Client: My target is a DUF2794 domain-containing protein from Alphaproteobacteria: MAAGGFTSGSVVPFPGGHNGPGQGQGQGQGQPAQVGFDRLELQRILDLYGRMVAAGLWRDYAMDFAREAASFSAFRRAAERPQARIEKRPSLRGKQGMWTLFGEVGQVLKRGHDLSNVLSPLERKLLKVVED

My starting binder is a nanobody: QVQLQESGGGLVQAGGSLRLSCVASGRTDSLLMTVWFRQAPGKERKFVAAIVGRRTHYAESVKGRFTISRDNAKNTVHLQMNSLKPEDTAVYYCHSIAFEYGAAYWGKGTQVTVSS

Folding the sequences together gives this model.
């Protein structure tokens, strides 16, 4: 119900929520930068988000940026549990890969080095809905 | 840092056309995605169309009738709305997502009213 309701991280509400800009103005001098998405990574994530919203599967999103990881969470409604969370964790680059996709109950759906490949469970979910 | 202003709404008869504009000012180089949403009185806000880079996405209810496009020289995103129906009556909002930490911006909305 509440537009702009939040679960974790910063959820960007629609106009009824009256929230300011997202995170991004760092304060530290000499502090390590927070993990973020580069332009192509964010474009890929937002393109999926746009398709999911167009299909009626998602409505709201949140992004969280920390020293260790960045994440994008998608919601059917802002006050509900996230439908998915996409996490970039650079410390895993030399291991299983820096990308992890989490499902509704926080379970790992896929990990890997390639963002598009890690998003494939969501692409399949989208394809199933569109085919029906 | 970014301000969005919608324009182009108004009253139109069913079957008619309107062209909405969302003009961005400020540090607009960082805008990556622009979305149009609409909200009818007493109803939830609904997705209409989005543009991300060169890719466009549409709600099923507007496919073939609405076209989203971007004019980078004027920092403007347009929504061309053709074959309008009374069901399209709503306040239309533009919403943009910036690169760098996903900062998000909203316009104040523009009213579209389609009479039968």

Where does it sit?

Consultant: Every structure and binding effect here is computed rather than measured. Numbering runs sequentially along each chain, without an antibody scheme. The binder covers the target's helical stretch from R39 to A54. Binder L32, M33, V52 and I97 surround target L46, while binder R55 and H57 engage target D47.

Client: Binder I97 rests on target L46 and Y61, and binder F99 on target R39. Would you expect I97L with F99L to help engagement?

Consultant: No, they should hinder it greatly. No reliable pose emerges, so contacts cannot explain why. Both edits stay hydrophobic, suggesting that shape matters.

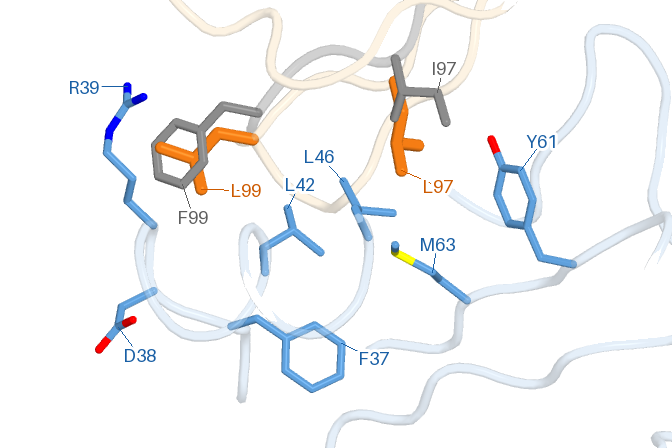
I97L and F99L near target R39, L46 and Y61, with old side chains gray, new ones orange and target residues blue. These views use one predicted model apiece and draw its polar contacts as dashes; the text goes by what most predictions agree on, which may be fewer bonds.

Client: Binder G53 grazes target Q43, and binder R55 forms a salt bridge with target D47. What's the outcome of G53H and R55K, plus F99I?

Consultant: A predicted reduction. The pose shifts, with H53 against target Q43 and I99 against target R39. K55 scarcely reaches D47, so the lost bridge may contribute.

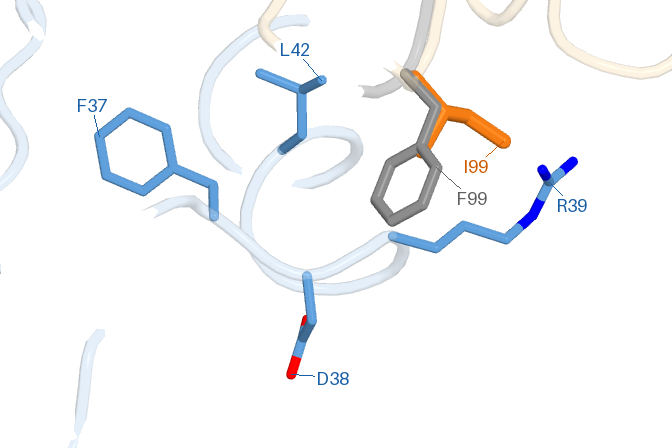
F99I beside target D38 and R39.

Client: Binder R55 also lies near the target's positive R51. Does R55N alone hurt or help?

Consultant: It helps in the prediction, and this variant becomes the template. N55 hydrogen-bonds to target D47, plausibly keeping a polar link without the charge repulsion.

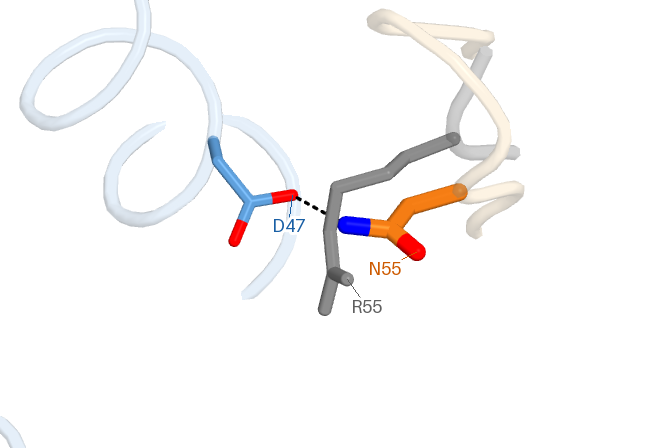
R55N beside target D47.

Client: Binder L32 contacts target R39, L42, Q43 and L46, and binder M33 contacts target L46 and Y49. Is L32Y with M33N worth synthesizing for tighter binding?

Consultant: No, it is predicted to bind far worse, with no dependable pose. Tyrosine may crowd the helix, and polar asparagine may suit this greasy patch poorly.

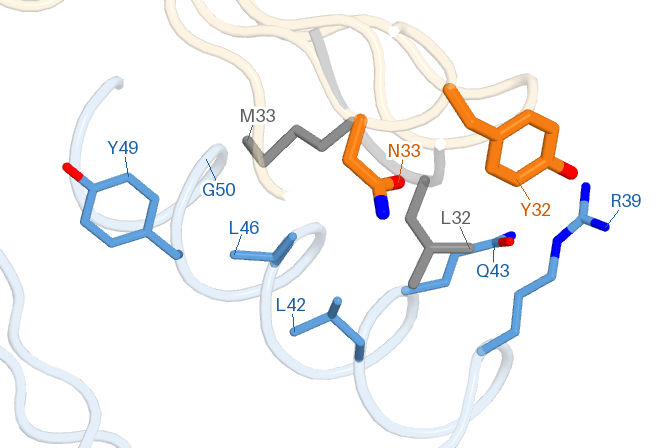
L32Y and M33N near target L42, L46 and Y49.

Client: Binder M33 and I97 flank target L46, and N55 bonds to target D47. Does combining M33I, N55K and I97Y raise binding?

Consultant: It doesn't; predicted binding falls sharply. The placement is uncertain, so crowding around L46 is only a guess.

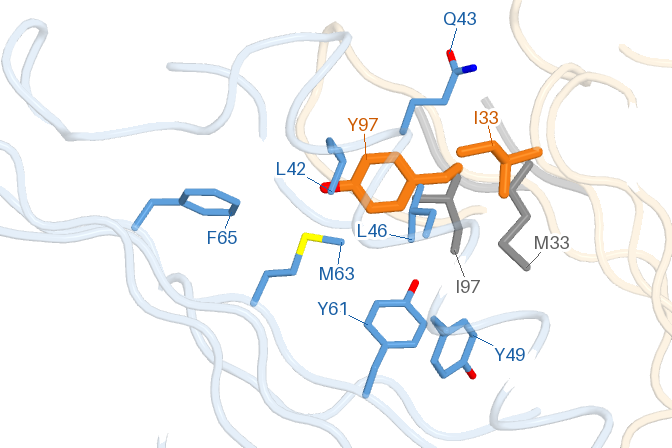
I97Y and M33I, overlaid on the template's pose, near target L46, Y49 and Y61.

Client: Binder H57 hydrogen-bonds to target D47 and lies against G50 and R51. Binder Y101 bonds to target Q34's backbone and meets G36 and F65. Should H57Y with Y101G help engagement?

Consultant: No, expect them to hinder it. In a shifted pose, Y57 keeps those contacts and adds target A54, but G101 only brushes the target. Losing the ring against F65 is a plausible cost.

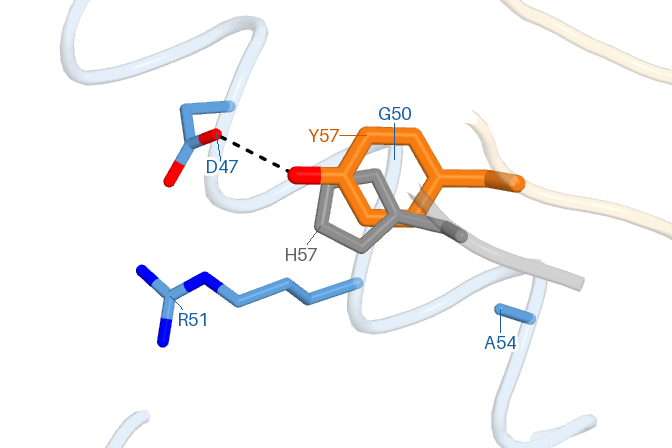
H57Y near target D47, G50, R51 and A54.

Client: Binder S30 grazes target R39, and binder G102 skims target L42, M63 and F65. What comes of S30Y and G102H, with I97A beside target L46?

Consultant: A large predicted reduction, without a trustworthy pose. Alanine might leave a hollow, and histidine might not fit where glycine does.

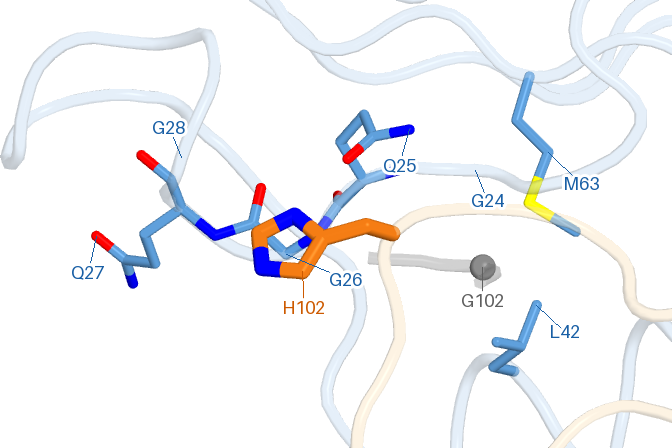
G102H, overlaid on the template's pose, near target Q25, L42 and M63.

Client: Binder Y58 lightly touches target A54, and binder E100 has no steady partner. Do Y58L and E100D hurt or help?

Consultant: They help computed binding, and both enter the template. L58 remains peripheral, while D100 meets target Q25. As the pose shifts, binder F99 gains target D38, binder Y101 gains target G24, and binder L32 loses target Q43. The shorter acid may seat CDR3 better, though neither edit is isolated.

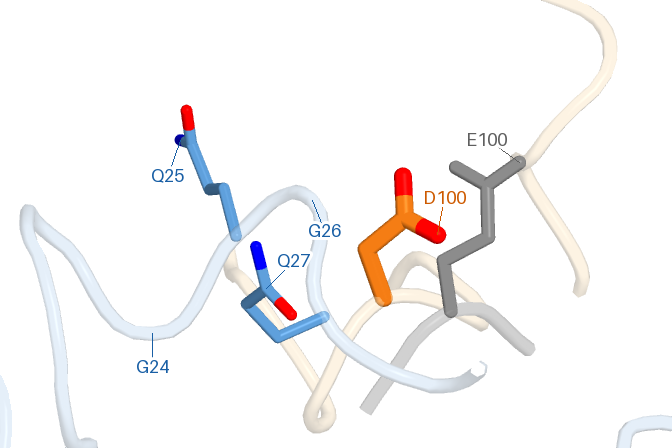
E100D beside the target's G24 to Q27 segment.

Client: Binder N55 and H57 both hydrogen-bond to target D47. Is N55R with H57Y worth making?

Consultant: No, its modelled binding is far worse. R55 forms a salt bridge with D47 and Y57 keeps the hydrogen bond, while the pose moves and binder Y101 leaves target G24. These contacts hardly explain so large a drop.

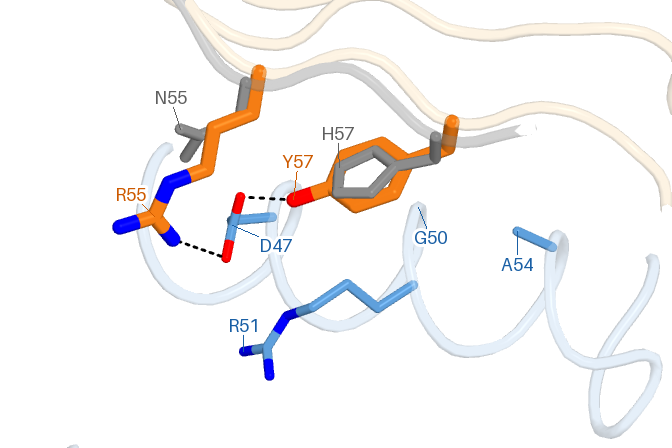
H57Y and N55R near target D47 and R51.

Client: Binder L58 skims target A54, I97 meets target L46 and Y61, and D100 meets target Q25. Do L58Y, I97W and D100R raise binding?

Consultant: They don't; they are predicted to lower it greatly. W97 additionally reaches target L42 and M63, but R100 has no stable partner. Binder D29 loses its backbone hydrogen bond to target R39, and binder Y101 leaves target G24 and F65. The bulky indole may push the binder out of register.

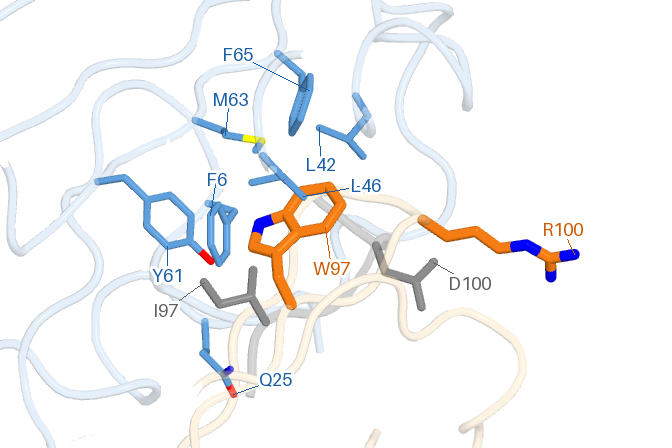
I97W and D100R near target Q25, L46, Y61 and M63.

Client: Binder F99 lies against target D38 and R39, and binder Y105 hydrogen-bonds to target Q25. Would F99W with Y105N help engagement?

Consultant: No, expect much weaker engagement. W99 keeps R39 but loses D38, and N105 makes no lasting contact. Those losses apparently outweigh gains in the shifted pose, including a bond from binder Y101 to target F37's backbone.

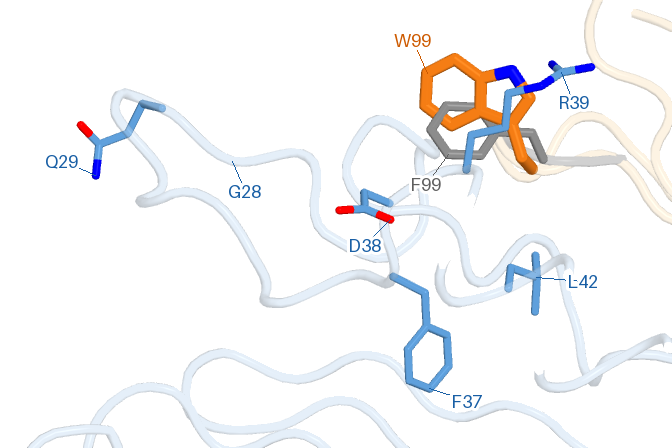
F99W near target F37, D38 and R39.

Client: Binder L31 brushes target R39, V52 sits on target L46 and D47, and D100 meets target Q25. What's the outcome of L31S, V52L and D100E?

Consultant: A reduction in predicted binding. L52 keeps its partners, but S31 and E100 have no steady ones. The pose shifts, and binder D29 and H57 lose their hydrogen bonds to the helix, perhaps because leucine needs more room.

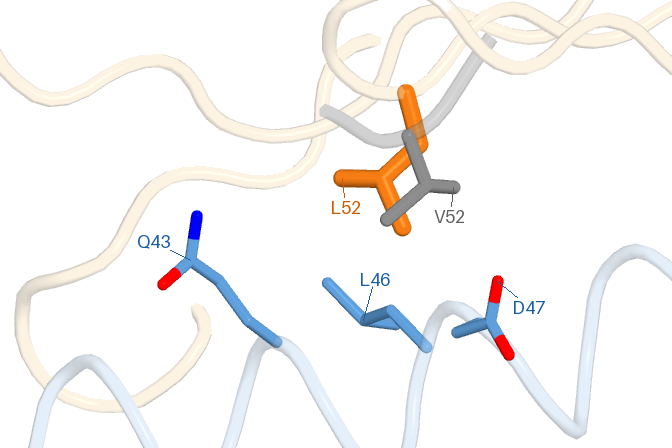
V52L near target Q43, L46 and D47.

Client: Binder L31 and F99 adjoin target R39, and N55 bonds to target D47. Do L31I, N55R and F99H hurt or help?

Consultant: They are predicted to help, and all join the template. In an adjusted pose, H99 still rests on target D38 and R39 and hydrogen-bonds to the backbone of F37 and R39. I31 stays marginal, and R55 regains its bridge to target D47, near R51. Histidine's ring nitrogens offer bonds that phenylalanine cannot, a plausible but unisolated source of the gain.

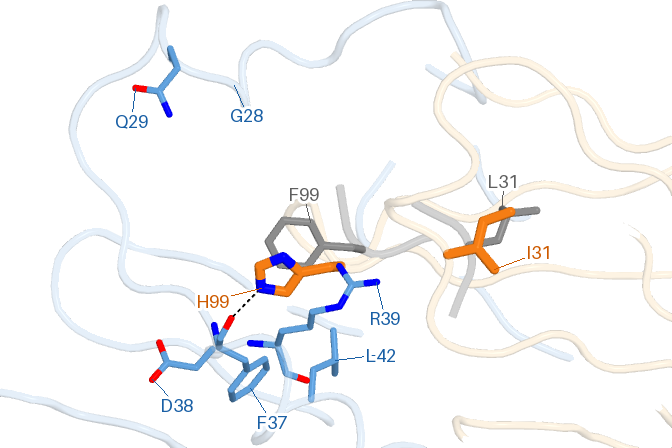
F99H and L31I near target F37, D38 and R39.

Client: Binder S30 grazes target R39, L32 covers target R39, L42 and L46, and Y101 meets target F65. Is a variant with S30D, L32A and Y101F worth synthesizing?

Consultant: Probably not; predicted binding looks about the same, so the template stays. A32 makes only faint contact and binder H99 loses its backbone bonds, while F101 adds target Q34 and G36. Gains and losses in the new pose may cancel.

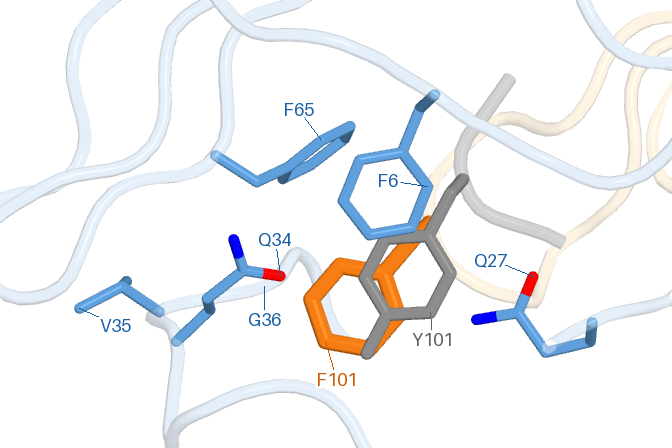
Y101F near target Q34, G36 and F65.

Client: Binder L58 only skims target A54. Does L58V raise binding?

Consultant: It doesn't; computed binding is essentially flat, and the template keeps leucine. The pose shifts and binder Y101 gains target Q34 and G36, but V58 stays at the rim, where size probably matters little.

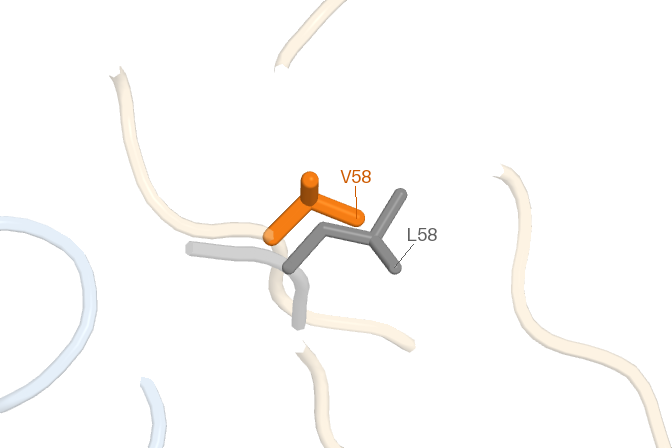
L58V, with no target residue close enough to draw.

Client: Binder S30 is beside target R39, V52 covers target L46 and D47, and R55 pairs with that D47. Would you expect S30W, V52H and R55N to help?

Consultant: No, they are predicted to hinder engagement severely. H52 adds target Q43, but W30 finds no steady partner and N55 hardly reaches D47. Binder D29, H57 and H99 lose hydrogen bonds. Since asparagine at 55 works in an earlier template, displacement by the larger H52 is a reasonable suspicion.

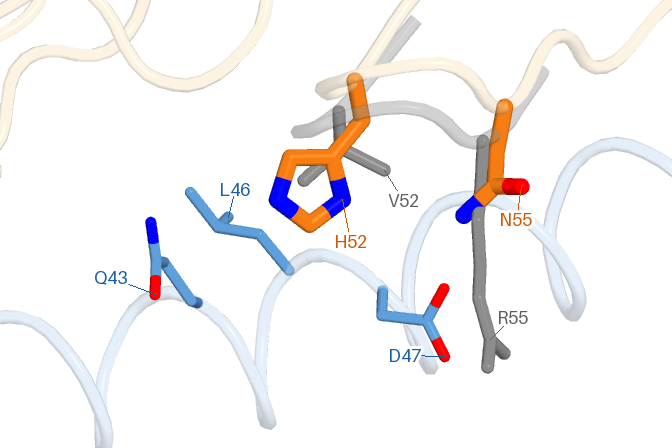
V52H and R55N near target Q43, L46 and D47.

Client: Binder I97 spans target L46 and Y61, and binder A104 brushes target P21 and Y61. What's the outcome of I97V with A104M?

Consultant: A large computed reduction. The pose shifts, and V97 keeps only L46 while M104 takes up Y61. That exchange seems a poor substitute for isoleucine's fit.

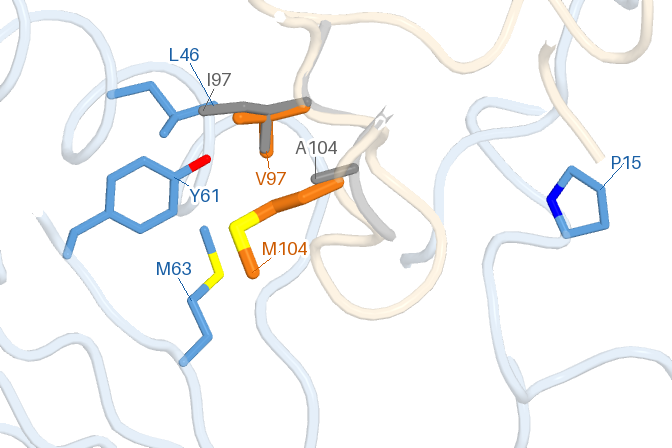
I97V and A104M near target L46 and Y61.

Client: Which design is best overall?

Consultant: The template carrying L31I, Y58L, F99H and E100D, with arginine restored at 55. It has a confidently modelled interface and is predicted to bind far better than the start: QVQLQESGGGLVQAGGSLRLSCVASGRTDSILMTVWFRQAPGKERKFVAAIVGRRTHLAESVKGRFTISRDNAKNTVHLQMNSLKPEDTAVYYCHSIAHDYGAAYWGKGTQVTVSS

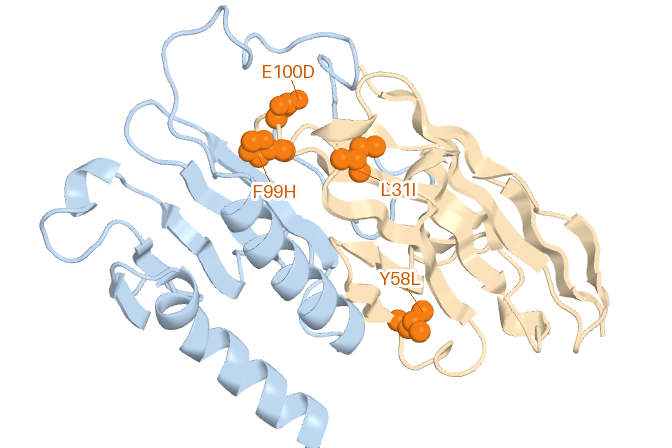
The final complex, with the target pale blue, the binder pale orange and side chains that differ from the start as orange spheres.

Client: What does this target want from a binder?

Consultant: The predictions favor closely fitting hydrophobic side chains around target L46, namely binder M33, V52 and I97. Every variant changing I97 fares far worse, although each carries other edits. Binder L32 can shrink in at least one combination.

Around that core, they favor polar partners for target D47: binder H57, with asparagine or arginine at 55 depending on context. In CDR3, they favor H99 against the backbone of target F37 and R39, the short acid D100, and an aromatic ring at 101 for target F65. The binder's framework adds contacts untested by edits, including E44 with target R59 and R77, and F47 with target V53 and A54.

They disfavor variants that enlarge binder position 52, put tyrosine at 57 or strip the ring from 101, though all those cautions come from combined edits. Extra contact from a bigger side chain is a poor guide when the surrounding hydrogen bonds give way.